The target was the metazoan ribosome assembly factor Mrt4. Its binding site combined a short strand, acidic residues in the surrounding loops and a hydrophobic patch.

Target sequence: MPKSKRDKKVSLTKTAKKGLETKQKLIEELRQCVDTYRHVFIFSVENMRNNKLKDIRTAWKHSRFFFGKNKVMMIALGKGPSDEYKDNLHKVISRFLRGEVGVLFTNKTKEEVQEYFGSFKDTDYARAGNTATMAVTLDEGPLDQFPHSMEPQLRQLGLPTALKKGVVTLIKDYEVCKEGDTLTPEQARILKLFGIEMAEFKLSIKCMWNSESGDFVQLIEDGSEAMQASEGDEDDDDDDDNEDKDLEGSE

Starting design, a 63-residue helical minibinder: MSDRERYRKYLRLRRIFRRRFRKHLRKLIRKLRSGEIPFERFIFRVRLWYRLHREAMMRKVRQ

Folding the sequences together gives this model.
């Protein structure tokens, strides 16, 4: 039986209302996952690409992955003992839901998750601003892979090239980067042109929580946590929704 | 191009490639023995050179 009570004070923030509905649906979904699955894992992600996330979700359809929206997840699951959705869940949320992390709900064992995440060997091309993971030096000689028309572009990137008998030729050994360098756009482009991947996609489990026992287990050593603290600052963009939102139907 | 012509082209390019690889490998071995580069960098540069030049050679074979 539909109630036809019209509430007059509710429609002033239609754009904010759409954002609120999305957050509420995510909150409900997260809580349903806590009730459905035996384990909650917090994991960090390095060098994520959208196609990799899609592949993982396809391979692990028995489970649910959530990435981003740290503030919404904190609201859904709770940051402290007084607002946590289940016993001891706040210990996971308050400490580990920071920065570039995701949440995995699964019935798989800790060992199965660790094995799957540890088996990734997927690399990609580094981008400008990434840190070089190795020193790369290109050796003097012909660069037969490039047509002669590319020689000016290679020079613009800083490569010491010339045309010798119509063949692009590296005149001397050239150091593209050192380990630890912050890559410039030119360095990143050179690495890509030479097919050198150094951005490793990596998933690292930080902790887990068991819904039946309420047990919390830290799986990442303390040094790793310290490295993530400054990146996990509280001003990430997943709080783009209205913070003080009018709820539809109040009154 | 016939398969026989392509195979003969492959043999010619492979001979050039092998000669260049040996020259390059000797250069990198000297750097390793002198201590200029560590073993991990030596292996990386050998593998990189081999991949790039073999791929370029095979593109030429295919036309």
């Amino acid at each position: 039986m539909p109630k036809s009570k019209r509430d007059k004070k509710v429609s002033l923030t239609k754009t904010a209302k759409k954002g609120l509905e999305t957050k509420q649906k995510l909150i409900e979904e997260l809580r349903q996952c806590v009730d459905t699955y035996r384990h909650v894992f917090i994991f960090s992600v390095e060098n994520m690409r959208n196609n990799k996330l899609k592949d993982i979700r396809t391979a692990w359809k028995h489970s649910r992955f959530f990435f981003g929206k740290n503030k919404v997840m904190m609201i859904a699951l709770g940051k402290g003992p007084s607002d946590e959705y289940k016993d001891n869940l706040h210990k996971v949320i308050s400490r580990f839901l920071r920065g570039e992390v995701g949440v995995l709900f699964t019935n798989k064992t800790k060992e199965e998750v660790q094995e799957y995440f540890g088996s990734f060997k997927d690399t990609d091309y580094a981008r400008a601003g990434n840190t070089a993971t190795m020193a790369v030096t290109l050796d003097e000689g012909p660069l037969d892979q490039f047509p002669h028309s590319m020689e000016p572009q290679l020079r613009q990137l800083g490569l010491p090239t010339a045309l010798k008998k119509g063949v692009v030729t590296l005149i001397k050994d050239y150091e593209v980067c050192k380990e630890g360098d912050t890559l410039t756009p030119e360095q990143a482009r050179i690495l890509k042109l030479f097919g050198i991947e150094m951005a490793e996609f990596k998933l690292s489990i930080k902790c887990m929580w068991n819904s039946e026992s309420g047990d919390f287990v830290q799986l990442i050593e303390d040094g790793s946590e310290a490295m993530q603290a400054s990146e996990g600052d509280e001003d990430d963009d997943d709080d783009d929704d209205n913070e003080d939102k009018d709820l539809e139907g109040s009154e | 191009m016939s398969d026989r012509e392509r195979y003969r082209k492959y043999l010619r390019l492979r001979r050039i490639f092998r000669r260049r690889f040996r020259k390059h490998l000797r250069k990198l071995i000297r750097k390793l023995r002198s201590g200029e580069i560590p073993f991990e960098r030596f292996i990386f540069r050998v593998r990189l050179w081999y991949r790039l030049h073999r791929e370029a050679m095979m593109r030429k074979v295919r036309q």

The structures and outcomes described here were all computational predictions, with no laboratory measurement behind them. Initially, helix 1 of the binder faced the target's Asp139, Asp144 and Asp173. Helix 2 ran along the same surface and also reached its Met134, Val136, Phe194 and Ile196. Each change was made on the current lead, the best design at that point.

## Trial 1: p.His24Phe

The p.His24Phe mutant looked like an improvement in the predictions and became the current lead. In helix 1, histidine had hydrogen-bonded to target Asp139 and rested against it; phenylalanine kept only the packing. The binder shifted, bringing its Arg20 against target Pro142 and its Lys27 into a salt bridge with Asp139. This new seating may have outweighed the lost hydrogen bond.

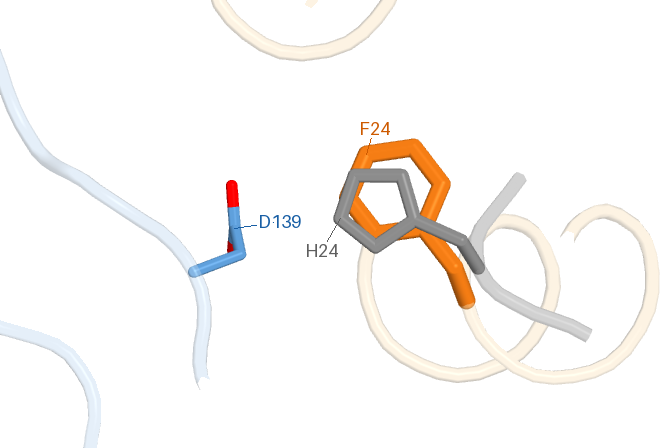
The p.His24Phe change, with the old side chain in gray, the new one in orange and target Asp139 in blue. Each close-up shows one of several predicted models, with close polar atoms joined by dashes; only those that persist from model to model count as bonds in the text.

## Trial 2: p.Arg45His

The p.Arg45His change was a large loss for predicted binding and was discarded. From helix 2, arginine had lain against target Thr137 and formed salt bridges with Asp139 and Asp173. With histidine, the binder could not be placed reliably, probably because this shorter, mostly neutral side chain could not replace those bridges.

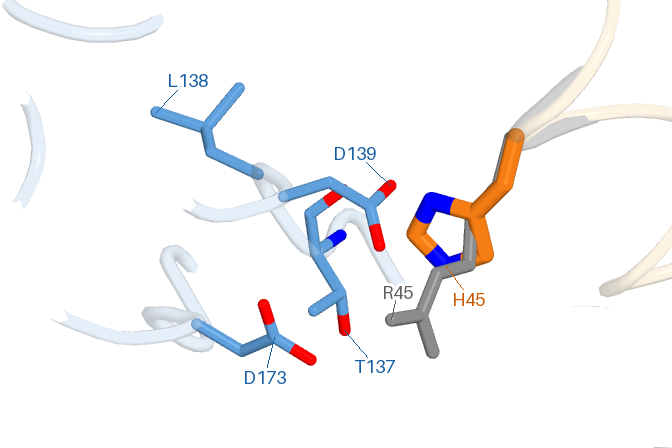
The p.Arg45His variant laid onto the earlier pose, with target Thr137, Leu138, Asp139 and Asp173.

## Trial 3: p.Lys60Arg

Modeling suggested that the binder roughly retained its affinity upon p.Lys60Arg, and the current lead stood. Lysine, near the end of helix 2, had formed a salt bridge with target Asp144, whereas arginine found no lasting partner. Keeping a positive charge nearby may have been enough.

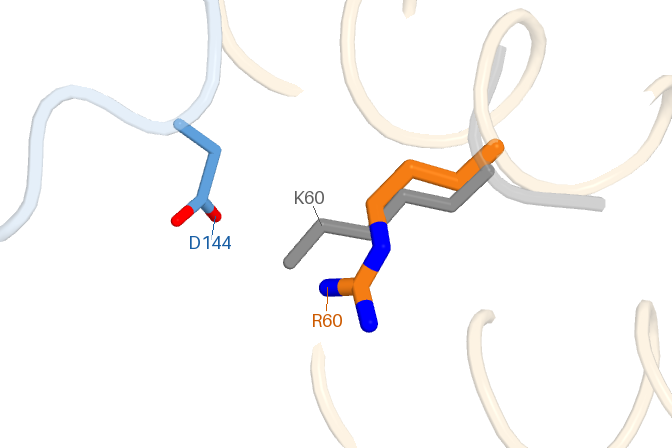
The p.Lys60Arg change beside target Asp144.

## Trial 4: p.Arg59Lys

With p.Arg59Lys, computed affinity held about steady, so the change was not adopted. This helix 2 arginine had only grazed target Gln145, and lysine made no persistent contact. There was apparently little to lose.

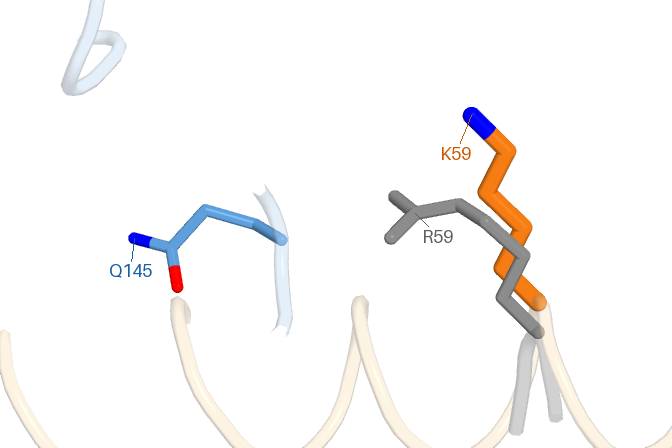
The p.Arg59Lys change near target Gln145.

## Trial 5: p.Phe24Pro

After p.Phe24Pro, the complex was predicted to form far less readily, and phenylalanine stayed. Its ring had rested on target Asp139, while the proline variant had no dependable binding position. Proline lacks the backbone amide hydrogen that a helix uses, so it may have distorted helix 1 as well as removing that contact.

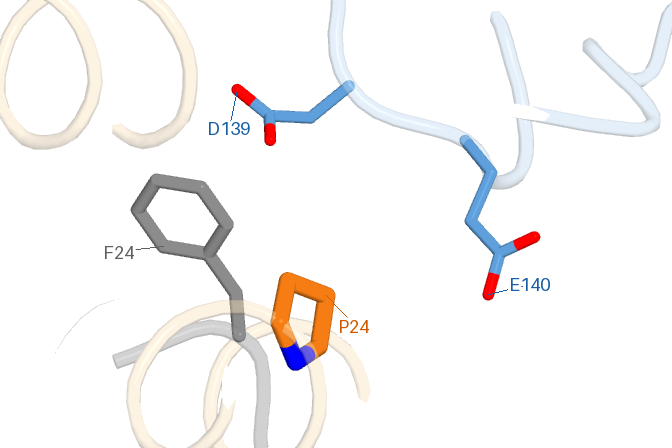
The p.Phe24Pro variant superimposed on the earlier pose, with target Asp139 and Glu140.

## Trial 6: p.Arg45Asn

The p.Arg45Asn variant was expected to bind much more weakly than the current lead and was dropped. Asparagine lost the salt bridges to target Asp139 and Asp173 and only brushed Thr137. The binder moved, and its Arg20 left target Pro142. A short, neutral amide seemed a poor match for these carboxylates.

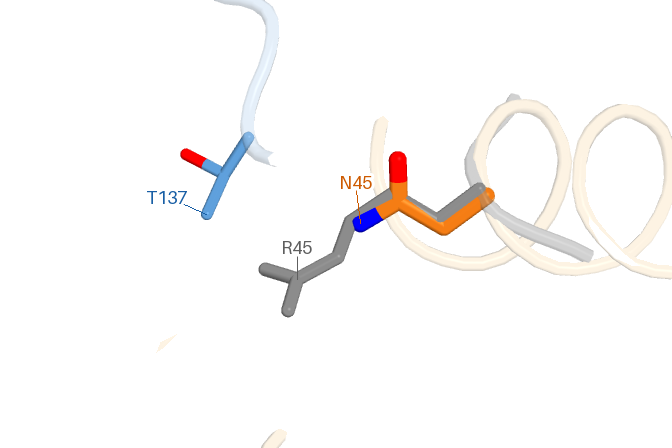
The p.Arg45Asn change at target Thr137, with the old binder laid onto the new pose.

## Trial 7: p.Lys60Leu

The p.Lys60Leu mutant looked like a step backward in the model and was set aside. Leucine still touched target Asp144 but could not form lysine's salt bridge, and binder Arg59 settled against target Gln145. Since arginine had been tolerated at position 60, positive charge was probably what mattered there.

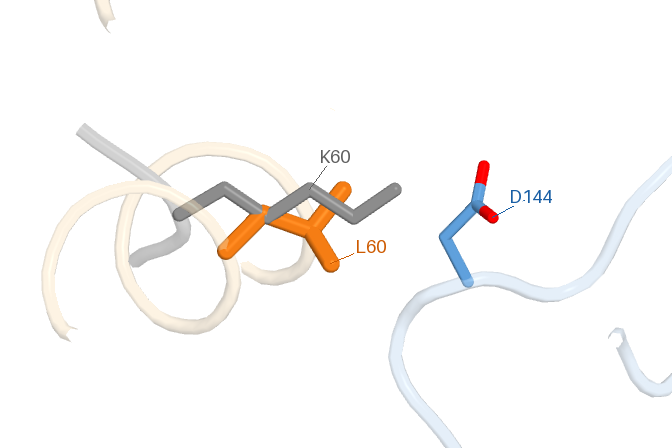
The p.Lys60Leu change next to target Asp144.

## Trial 8: p.Arg41Gln

The p.Arg41Gln change was a gain for predicted binding and joined Phe24 in the current lead. In helix 2, arginine had scarcely reached target Ala135; glutamine sat against it and hydrogen-bonded to its backbone. Binder Phe44 also gained contact with target Ile196, although binder Lys27 lost its bridge to Asp139. The shorter side chain plausibly suited the exposed backbone beside the strand.

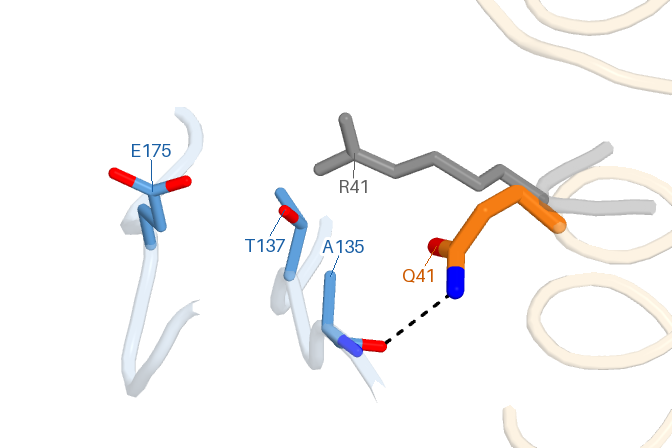
The p.Arg41Gln change with target Ala135, Thr137 and Glu175.

## Trial 9: p.Ile29Tyr

Modeling indicated that affinity was about the same after p.Ile29Tyr, and isoleucine was retained. Neither residue made sustained contact with the target from this helix 1 position, which probably explained the indifference.

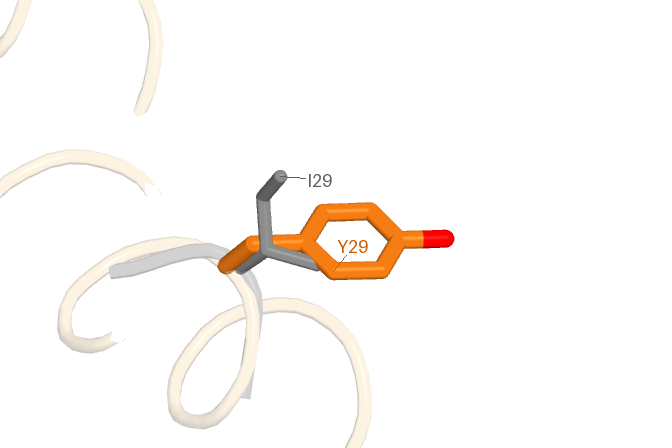
The p.Ile29Tyr change, with no target residue close enough to draw.

## Trial 10: p.Arg45Asp

When the binder carried p.Arg45Asp, its predicted affinity fell sharply, and the change was rejected. Aspartate lost arginine's contacts and merely skimmed target Ala135, perhaps repelled by Asp139 and Asp173. The binder shifted, separating its Arg20, Phe24 and Lys27 from target Asp144, Asp139 and Asp173, respectively. New contacts from binder Gln41, Trp49 and Arg59 to target Met134, Asp139 and Asp144 did not compensate.

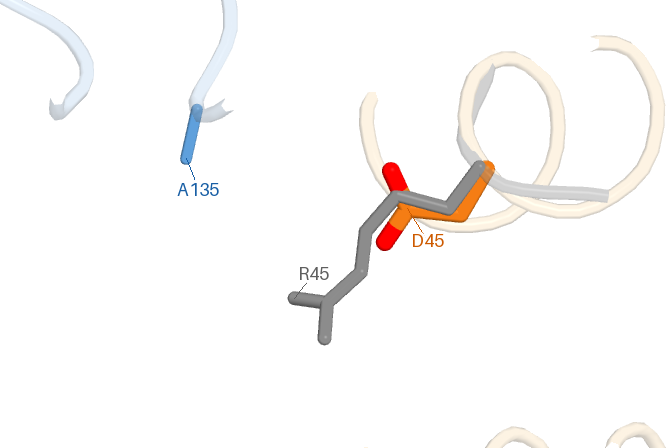
The p.Arg45Asp change near target Ala135, with the old binder overlaid on the new pose.

## Trial 11: p.Lys27Tyr

With p.Lys27Tyr, the complex was expected to form much less readily, so lysine remained. It had formed salt bridges from helix 1 to target Glu140 and Asp173. The variant docked differently, with tyrosine making only glancing contact with target Asp144. Lost charge, added bulk or both could have been responsible.

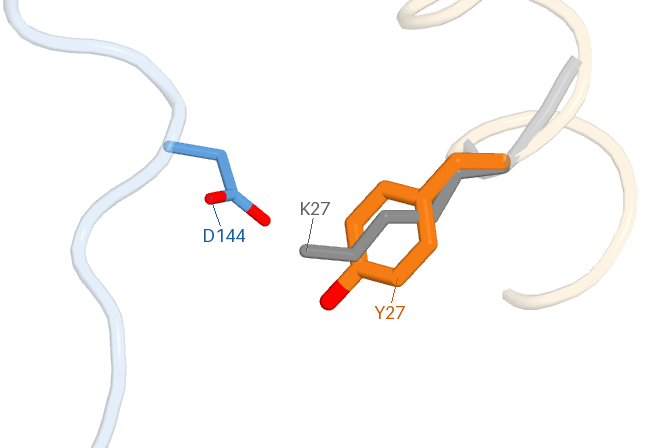
The p.Lys27Tyr change near target Asp144, with the old binder placed on the new pose.

## Trial 12: p.Leu48Glu

The p.Leu48Glu variant was predicted to bind far more weakly than the current lead and was not kept. Leucine in helix 2 had nestled against target Ile196, whereas glutamate left the binder's placement uncertain. Burying a carboxylate against a nonpolar surface is costly, which was the likely cause.

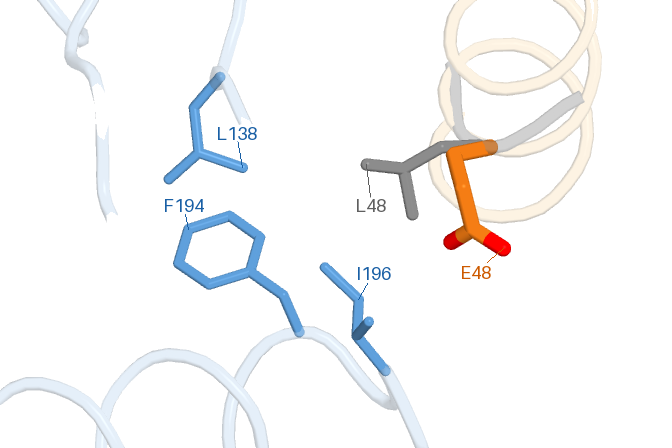
The p.Leu48Glu variant laid onto the earlier pose, with target Leu138, Phe194 and Ile196.

## Trial 13: p.Arg45Val

The p.Arg45Val mutant looked like a major setback in the predictions and was discarded. Arginine's contacts with target Thr137, Asp139 and Asp173 gave way to a complex with no reliable arrangement. Valine offered neither charge nor reach, and its branched shape may also have strained the helix.

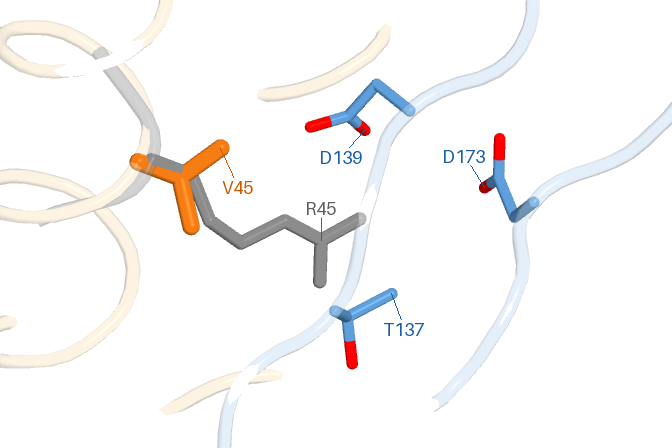
The p.Arg45Val variant overlaid on the earlier pose, with target Thr137, Asp139 and Asp173.

## Trial 14: p.Leu52Glu

The p.Leu52Glu change was a heavy loss for computed binding, leaving the current lead in place. Leucine, a helical turn beyond binder Leu48, had leaned on target Phe194. No convincing binding mode emerged with glutamate, suggesting that this part of the patch also needed a nonpolar partner.

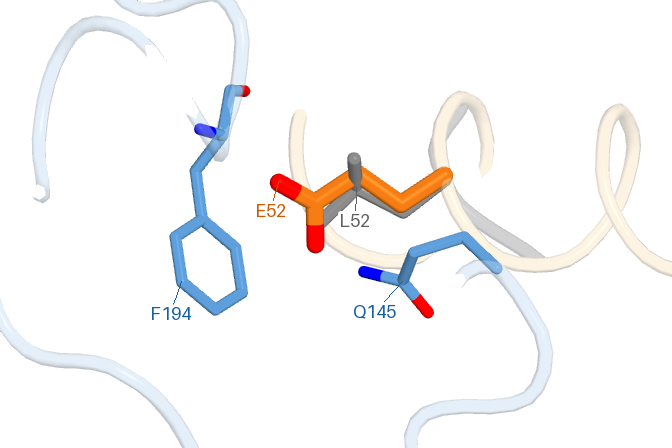
The p.Leu52Glu variant placed on the earlier pose, with target Gln145 and Phe194.

## Trial 15: p.Arg45Gln

Modeling suggested that the binder lost much of its affinity upon p.Arg45Gln, and arginine was kept. Glutamine stayed against target Thr137 and hydrogen-bonded to its backbone, but the bridges to Asp139 and Asp173 disappeared. Binder Lys27 regained its bridge to Asp139, while binder Gln41 lost its hydrogen bond to target Ala135. Contact with the strand apparently could not substitute for arginine's charge.

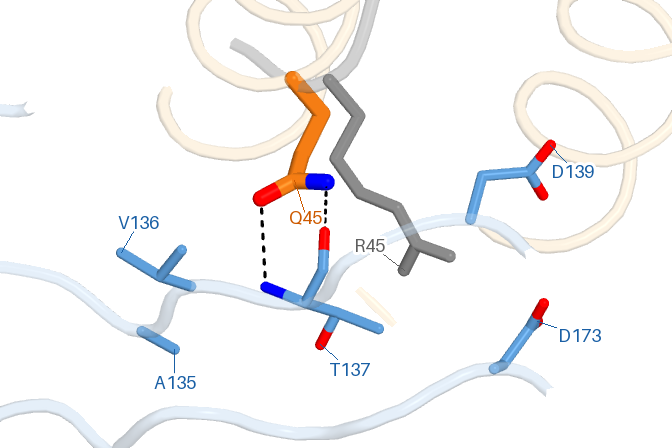
The p.Arg45Gln change among target Ala135, Val136, Thr137, Asp139 and Asp173.

## Trial 16: p.Asp3Glu

With p.Asp3Glu, predicted affinity stayed essentially level, and the change was not carried forward. At the start of helix 1, neither acidic side chain engaged the target consistently.

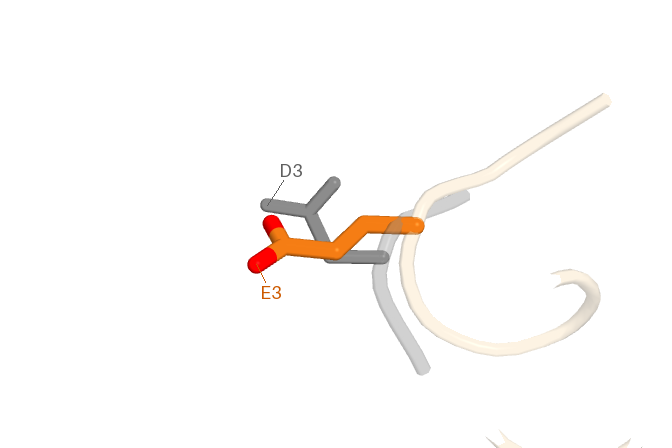
The p.Asp3Glu change, with no target residue near enough to show.

## The final design and the target's preferences

The best design was that of trial 8, combining p.His24Phe and p.Arg41Gln. It ranked far above the starting design, and its interface was predicted with confidence.

Final sequence: MSDRERYRKYLRLRRIFRRRFRKFLRKLIRKLRSGEIPFEQFIFRVRLWYRLHREAMMRKVRQ

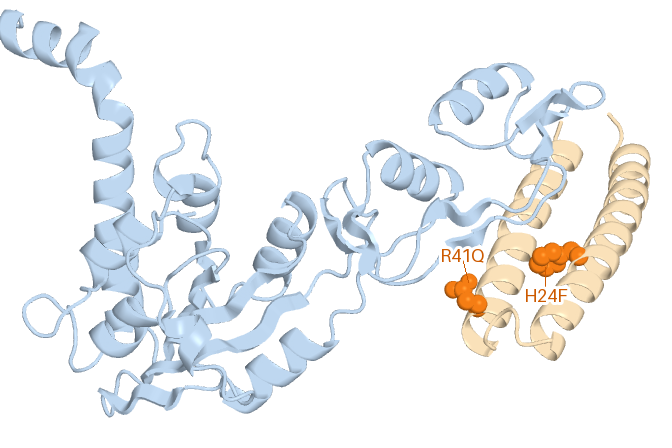
The final complex, with the target in pale blue, the binder in pale orange and the side chains from p.His24Phe and p.Arg41Gln as orange spheres.

The predictions favored long, positively charged side chains facing the target's acidic loops. Binder Arg45, bridging target Asp139 and Asp173, tolerated none of the replacements tried. Lysine was strongly preferred to tyrosine at binder position 27, and either lysine or arginine served at 60. Binder Arg20 and Lys31 also formed salt bridges but were not varied.

Against the hydrophobic patch, the predictions favored nonpolar residues: binder Leu48 on target Ile196 and Leu52 on Phe194, alongside the untested binder Phe44. They also preferred phenylalanine to histidine at position 24, against target Asp139, and glutamine to arginine at 41, where it bonded to the backbone of target Ala135. The changes to avoid were removing positive charge at binder positions 27, 45 or 60, placing acidic residues at 48 or 52, and putting proline into the helix at 24.